Student: What is the starting design, and how does it sit on its target?

Tutor: It is a 77-residue minibinder against an SRPBCC family protein from Gemmatimonas sp. Every structure and outcome here comes from computational prediction, with no binding measured.

Student: The target sequence is: MWMHDAHAESDLSPAALWARYVDVPRWVEWDPSLRRAALHGAFVVGAVGRLEAQQGPPTTFTLTHVEAPTRFDSRAVLPHVRVPLVRLDFEHRLTPTATGKTHIVHRVCISGPLAWLVARLLGPVLAADADRAVRALAVTTAAEPSRV

The binder starts as: SMSPAEFFLLLYNIILEKIGDPVIALSLATIIFNSFQKYGEKAKKKAEDDDFDDDFDDDDDNYLGQIAANIYQRQVN

Backbone model:
């Protein structure tokens, strides 16, 4: 099992950041690794979506946890796969800080019998992508509260 | 840029380094490489048919081929 945490702090509230998570087609506005994103239906557990990296094939994901406005998780494995050779899990957490900001954590996990291979070949790229995404999300201005 | 044959050798050598058994390494690299090629053939057919918004009804869990294709594209950079 391989794991990476990306984190940043934002002046935006958890609710404002949560609105960014729910608006899946606009993930490309704060995640520079993505060229396209879509979710079929409502933002609830079991919903299936698609992601397309800037230079990569389309991939499918399923929402595995949704707890507004603090947490959602997704998984890049088909819902019907019984024993996957590799599984990718993406955790997203929003926590208020003592200074009135929001702490953002994006966790990338690689598991399964071939996780060691995928982690060696994609781990550094996935970690770098997560770091860039969380930093860009933290400074988005489109839904910023009236702090100024 | 990396050819498909070079990609196979990359998979084989990394697995051999980890496992140390060339028969097992060849078998695993072949399984992954075959999944990669099957994924590429399906993607080519979809482009020809212009039918990319189908439901996620991937034929029989070719998630391995999808991951391998992502790895391959990242290696050409």
């Amino acid at each position: 099992m391989w794991m990476h945490d990306a984190h940043a702090e934002s002046d935006l509230s958890p609710a404002a950041l949560w609105a960014r998570y729910v608006d899946v087609p606009r993930w490309v506005e704060w995640d520079p690794s993505l060229r396209r994103a879509a979710l079929h239906g409502a933002f609830v557990v079991g919903a299936v979506g698609r992601l397309e990296a800037q230079q990569g094939p389309p991939t499918t994901f399923t929402l595995t946890h949704v707890e507004a406005p603090t947490r959602f998780d997704s998984r890049a494995v088909l819902p019907h796969v019984r024993v996957p050779l590799v599984r990718l899990d993406f955790e997203h957490r929003l926590t208020p800080t003592a200074t009135g900001k929001t702490h953002i954590v994006h966790r990338v996990c690689i598991s399964g019998p071939l996780a060691w291979l995928v982690a060696r070949l994609l781990g550094p790229v996935l970690a770098a992508d997560a770091d860039r995404a969380v930093r860009a999300l933290a400074v988005t201005t489109a839904a910023e509260p009236s702090r100024v | 840029s990396m050819s498909p044959a070079e990609f196979f050798l990359l998979l084989y050598n990394i697995i051999l380094e980890k496992i140390g058994d060339p028969v097992i390494a060849l078998s695993l690299a072949t399984i992954i490489f075959n999944s990669f090629q099957k994924y590429g053939e399906k993607a080519k057919k979809k482009a020809e048919d212009d039918d990319f918004d189908d439901d996620f009804d991937d034929d029989d869990d070719n998630y391995l081929g999808q991951i391998a294709a992502n790895i391959y594209q990242r290696q050409v950079n």

Tutor: The binder's first helix lies against a target helix bearing Trp116, Leu117, Arg120 and Leu121. Its third helix reaches target Leu122, Val125 and the Gln55–Gly56 loop, while an acidic binder loop runs beside the target's strands.

Student: In the first helix, binder Glu17 forms a salt bridge with target Arg120. What does E17Q do?

Tutor: It is expected to hurt, and the variant has no reliable docked position. Glutamine keeps the size but drops the charge, so the charge probably matters.

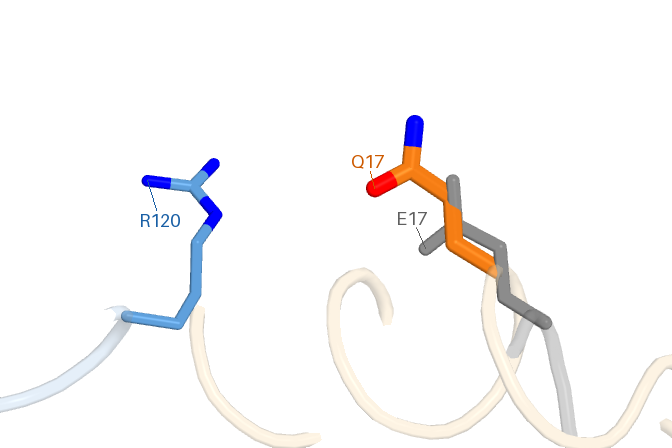
E17Q beside target Arg120, with the old side chain gray, the new one orange and target residues blue. Here and below, any dashes link polar atoms that lie close in one sampled model; the text follows the consensus of the predictions, so the two can differ.

Student: What about N70I with Q73F, in the third helix? Asn70 grazes target Pro57 and Leu122, and Gln73 hydrogen-bonds to the target's Gly56 backbone.

Tutor: The pair is expected to help greatly and becomes the working design. Ile70 rests against target Pro57, Thr59 and Leu122, and Phe73 covers Gln55 through Pro57. Burying nonpolar surface plausibly outweighs the lost polar contacts, though the credit cannot be divided.

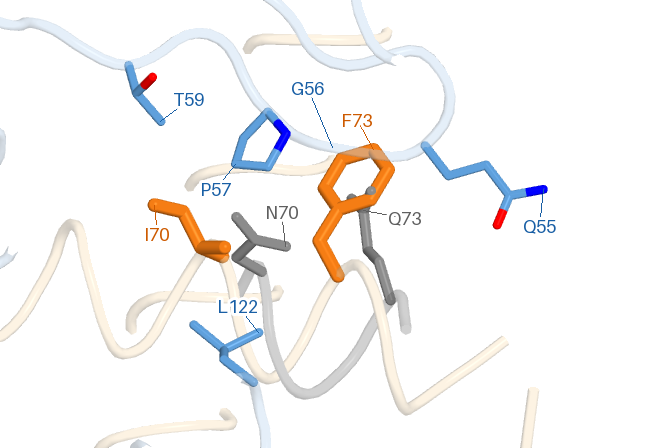
Q73F and N70I with target Gln55, Gly56, Pro57, Thr59 and Leu122.

Student: Then D60Q with F73A? Binder loop residue Asp60 only brushes target His80, while Phe73 covers that Gln55 loop.

Tutor: These are expected to hurt. Gln60 leans on His80, but Ala73 reaches only Gly56. The lost ring may be responsible, although this variant does not isolate it.

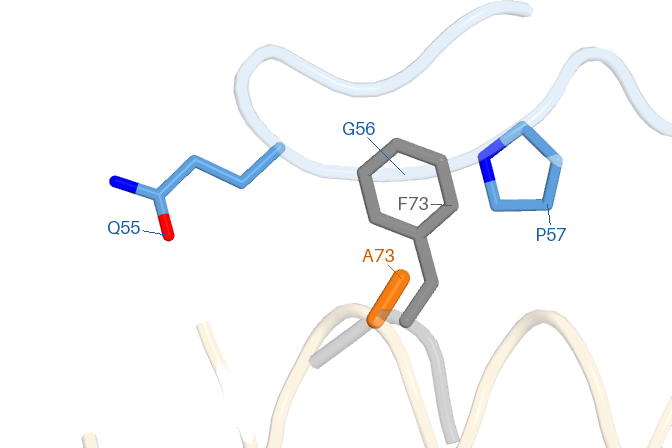
F73A with target Gln55, Gly56 and Pro57.

Student: Binder loop residue Tyr63 now lies against target Val77, Leu78 and Pro79. How does Y63P fare?

Tutor: It is expected to help, so it joins the working design. Pro63 meets target Val81 and Pro84 instead. Proline restricts the backbone and may steady the loop leading into the third helix.

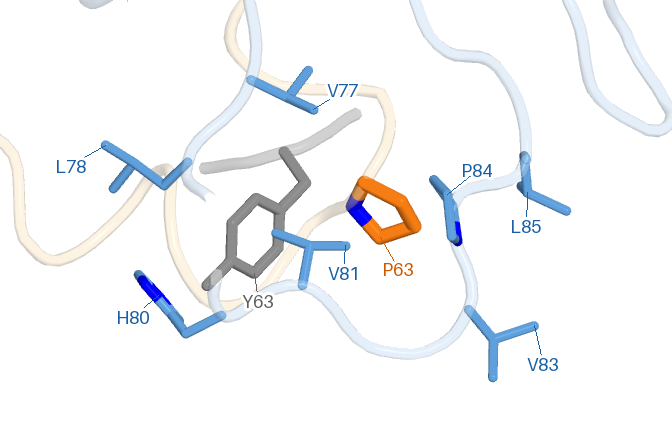
Y63P near target Val77, Leu78, His80, Val81 and Pro84.

Student: And F73N alone, replacing the ring over target Gln55, Gly56 and Pro57?

Tutor: Expect it to hurt. Asn73 retains only Pro57. Together with the alanine variant, this suggests that the target loop prefers a broad, nonpolar partner.

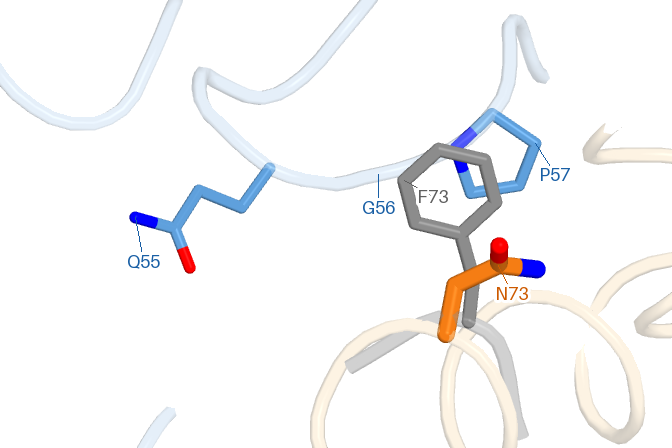
F73N with target Gln55, Gly56 and Pro57.

Student: What if E17Q comes with D60A? Glu17 pairs with target Arg120, and Asp60 now rests on target His80.

Tutor: The combination is expected to hurt. Gln17 hydrogen-bonds to Arg120, and Ala60 bonds to His80 through its backbone. As before, a neutral amide seems a poor substitute for the salt bridge.

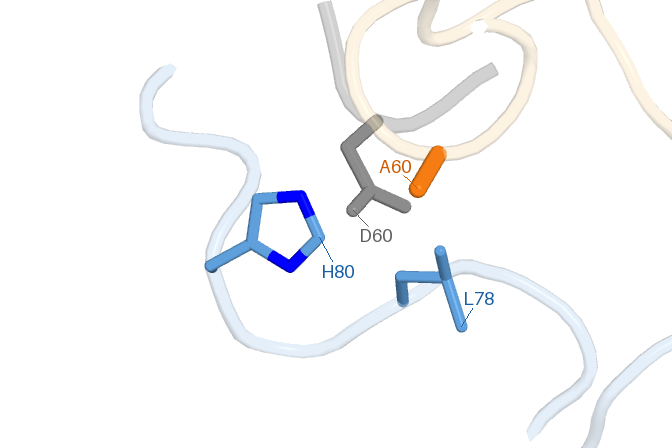
D60A with target Leu78 and His80.

Student: Next come K18L and D60E. Binder Lys18 lies against target Trp116, and Asp60 against His80.

Tutor: No real change is expected, so neither is kept. Leu18 still meets Trp116, and Glu60 makes a backbone hydrogen bond to target Arg82. The binder shifts, and its gained and lost contacts may cancel.

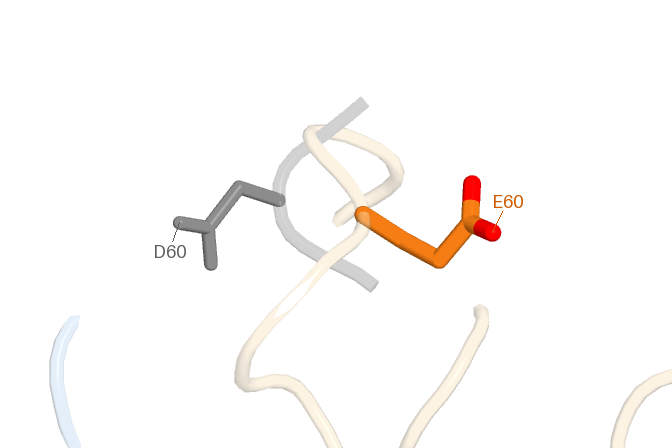
D60E, with the old binder laid onto the new pose and no target residue close enough to draw.

Student: How about D54S with Q75L? Asp54, in the binder loop, skims target Arg50, and Gln75, in the third helix, hydrogen-bonds to the target's Leu121 backbone.

Tutor: They are expected to help, and both enter the working design. Ser54 makes a backbone hydrogen bond to Arg50, binder Asp55 gains a salt bridge with that arginine, and Leu75 nestles against Leu121. A better-seated loop, added hydrophobic contact or both could explain it.

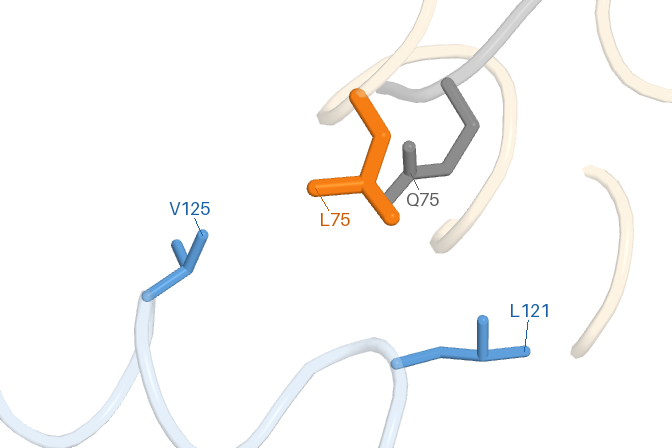
Q75L with target Leu121 and Val125.

Student: What of K18E with I70Y? Lys18 touches target Trp116, and Ile70 sits on target Pro57, Thr59 and Leu78.

Tutor: The expected effect is about neutral, and the working design stays. Glu18 hardly reaches Trp116, while Tyr70 keeps isoleucine's partners and adds Leu122. Both may be tolerated, or one may offset the other.

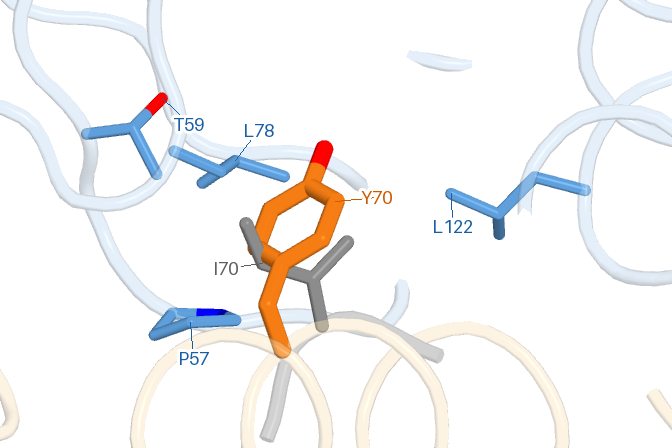
I70Y with target Pro57, Thr59, Leu78 and Leu122.

Student: Suppose I70Y, at that same site, comes with Q66N. Binder Gln66 touches target Leu78 and hydrogen-bonds to the His80 backbone.

Tutor: That is expected to hurt badly. Asn66 holds no lasting contact, and Tyr70 meets only Pro57 and Leu122. Since tyrosine was tolerated in the previous pairing, suspicion falls on asparagine's shorter reach.

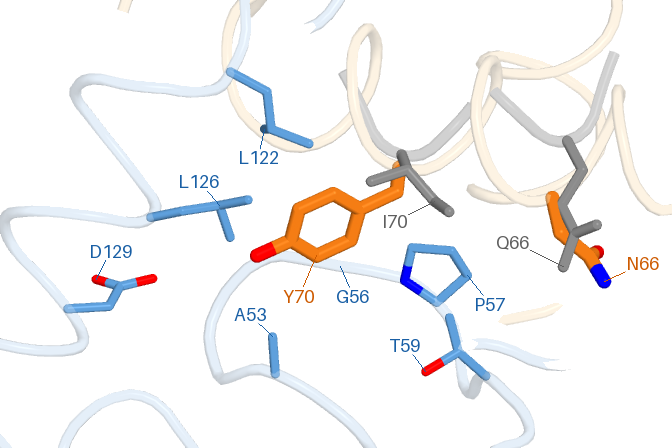
I70Y and Q66N near target Pro57, Thr59, Leu122 and neighboring residues.

Student: And I14Q with F52Y? Binder Ile14 fits against target Trp116, Arg120 and Leu121. Binder Phe52 spreads over the target's strands, at Arg36 through Ala38 and Arg50 through Glu52, and reaches Pro58.

Tutor: They are expected to hurt severely, leaving no dependable placement for the binder. Each puts a polar group where a nonpolar side chain was nestled, so either could be the cause.

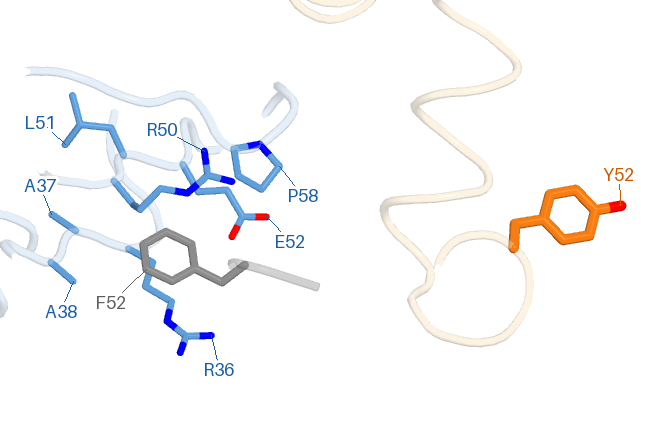
F52Y, laid onto the earlier design's pose, with target Arg36 through Ala38, Arg50 through Glu52 and Pro58.

Student: What about F7V with I14W? Both positions are in the first helix, and both old residues touch target Leu121.

Tutor: Expect these to hurt a great deal. Val7 loses steady contact, Trp14 keeps Trp116 and Arg120 but misses Leu121, and binder Lys18 leaves Trp116. Shrinking one side chain and enlarging the other may spoil the fit between helices.

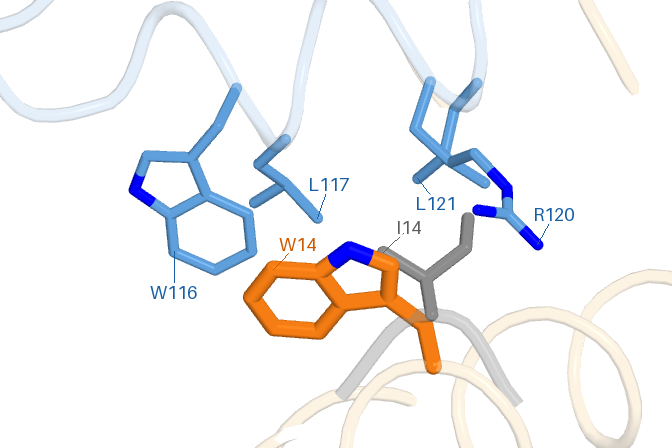
I14W with target Trp116, Leu117, Arg120 and Leu121.

Student: And I14Y by itself, in that spot against target Trp116, Arg120 and Leu121?

Tutor: It is also expected to hurt greatly. Tyr14 misses Leu121, and binder Lys18, Gln66 and Ile70 lose contacts too. The ring is probably too bulky, disturbing the interface well beyond its own position.

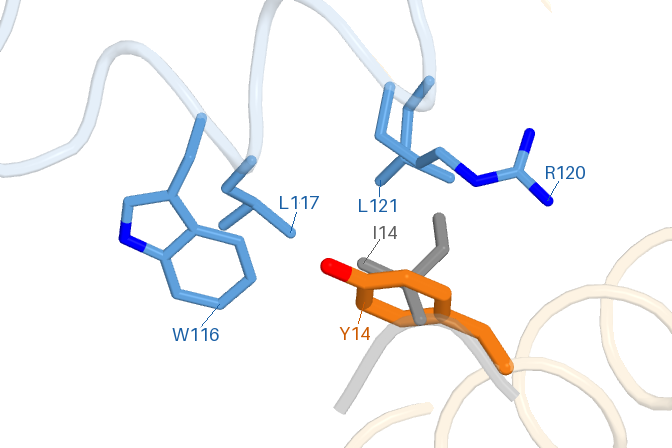
I14Y with target Trp116, Leu117, Arg120 and Leu121.

Student: What happens with S54D and R74H? Ser54 bonds through its backbone to target Arg50. Binder Arg74 lies along target Leu122 and Val125 and forms a salt bridge with Asp129, though target Arg132 is close by.

Tutor: The pair is expected to hurt considerably. Asp54 keeps the backbone bond, while His74 turns to target Gln55, retaining Leu122 but losing Val125 and Asp129. Arginine's reach and charge may be missed, but the variant also undoes half of an earlier favorable pair.

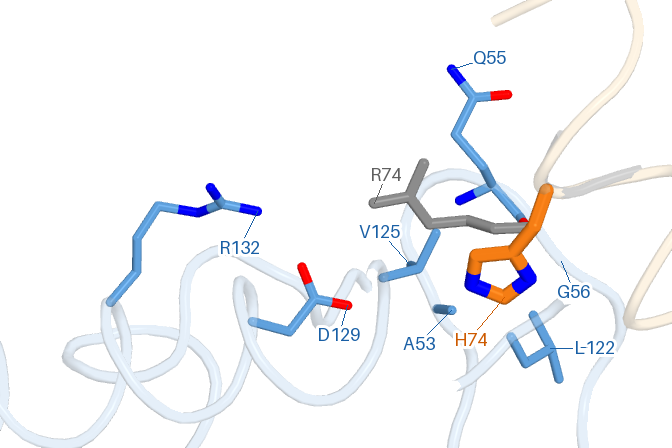
R74H with target Gln55, Leu122, Val125, Asp129 and Arg132 among the surrounding residues.

Student: How about I14V with D50Q? Ile14 touches target Trp116, Arg120 and Leu121, and binder Asp50 sits near the like-charged target Glu52.

Tutor: They are expected to make little difference and are not carried forward. Val14 keeps Trp116 and Arg120, and Gln50 has no stable partner. Valine also misses Leu121, so that loss alone probably does not explain the aromatic variants. Its compact, branched shape may suffice.

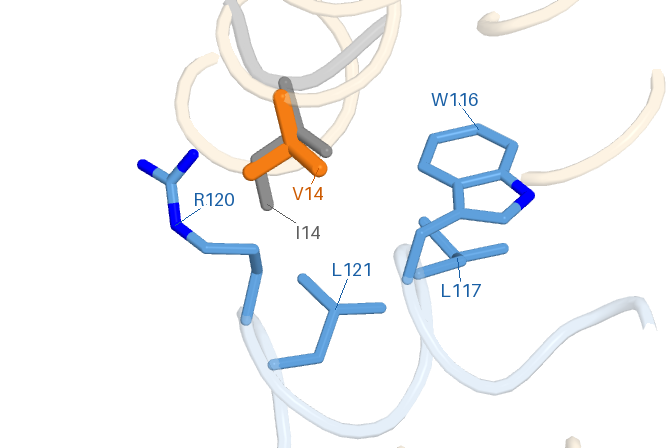
I14V with target Trp116, Leu117, Arg120 and Leu121.

Student: Then I14L with Q66S, changing that same isoleucine and the glutamine that holds target Leu78 and His80?

Tutor: These are expected to hurt substantially. Leu14 trades Trp116 for Leu117, and Ser66 just grazes Leu78 and Pro79. Shortening residue 66 again accompanies a large setback, though leucine's different branching could contribute.

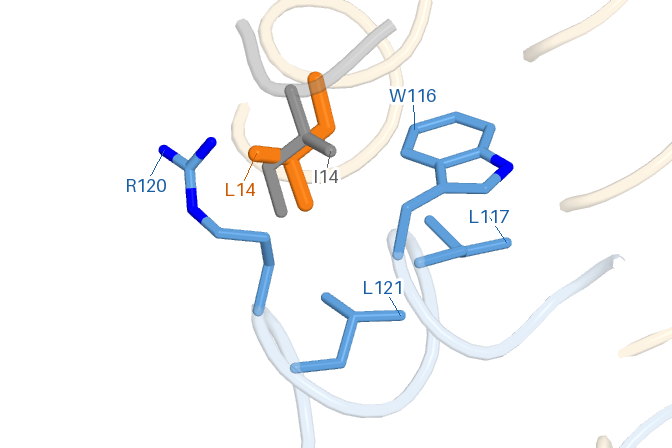
I14L with target Trp116, Leu117, Arg120 and Leu121.

Student: What does R74Y do alone, replacing the arginine that spans target Leu122, Val125 and Asp129?

Tutor: It is expected to hurt a lot. Tyr74 keeps Leu122 and Val125 and adds Ala53 and Gln55, but cannot form the salt bridge. Histidine lost it too, suggesting that extra packing does not replace this charge pair.

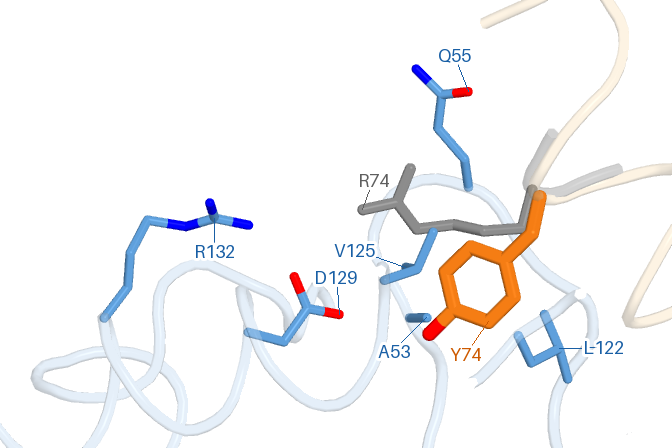
R74Y with target Ala53, Gln55, Leu122, Val125, Asp129 and Arg132.

Student: Which design is best overall?

Tutor: The one carrying D54S, Y63P, N70I, Q73F and Q75L. It is predicted to be far better than the start, with a confidently modelled interface.

Its sequence is: SMSPAEFFLLLYNIILEKIGDPVIALSLATIIFNSFQKYGEKAKKKAEDDDFDSDFDDDDDNPLGQIAAIIYFRLVN

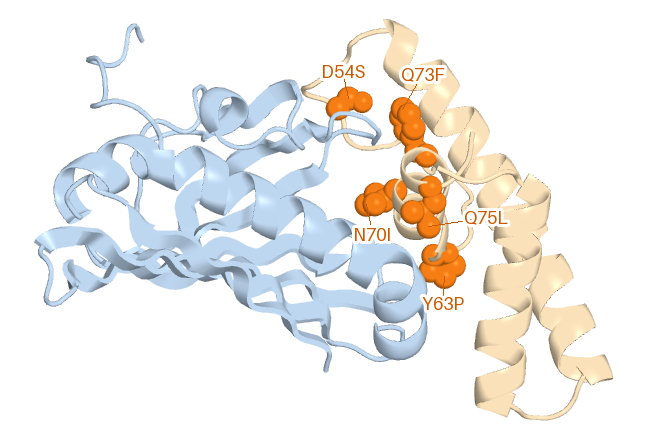
The whole final complex, with the target pale blue, the binder pale orange and side chains that differ from the start as orange spheres.

Student: So what does this target want from a binder?

Tutor: The predictions favor hydrophobic cover for target Leu121 and Leu122, supplied by binder Phe7, Leu10, Ile14, Phe36, Ile71 and Leu75. Position 14 suits a compact, branched side chain, and position 70 a sizable, largely nonpolar one. Phe73 suits the target's Gln55 loop, and Pro63 improves on tyrosine in the binder loop. Around this packing, they favor acidic Glu17 facing target Arg120 and basic Arg74 facing target Asp129.

Less certainly, because they changed only in pairs, they favor keeping Phe52 and Ser54 beside the target's strands and Gln66 long enough to reach the target's His80 backbone. They argue against aromatic bulk at 14, small side chains at 73 and removing the charge at 17 or 74.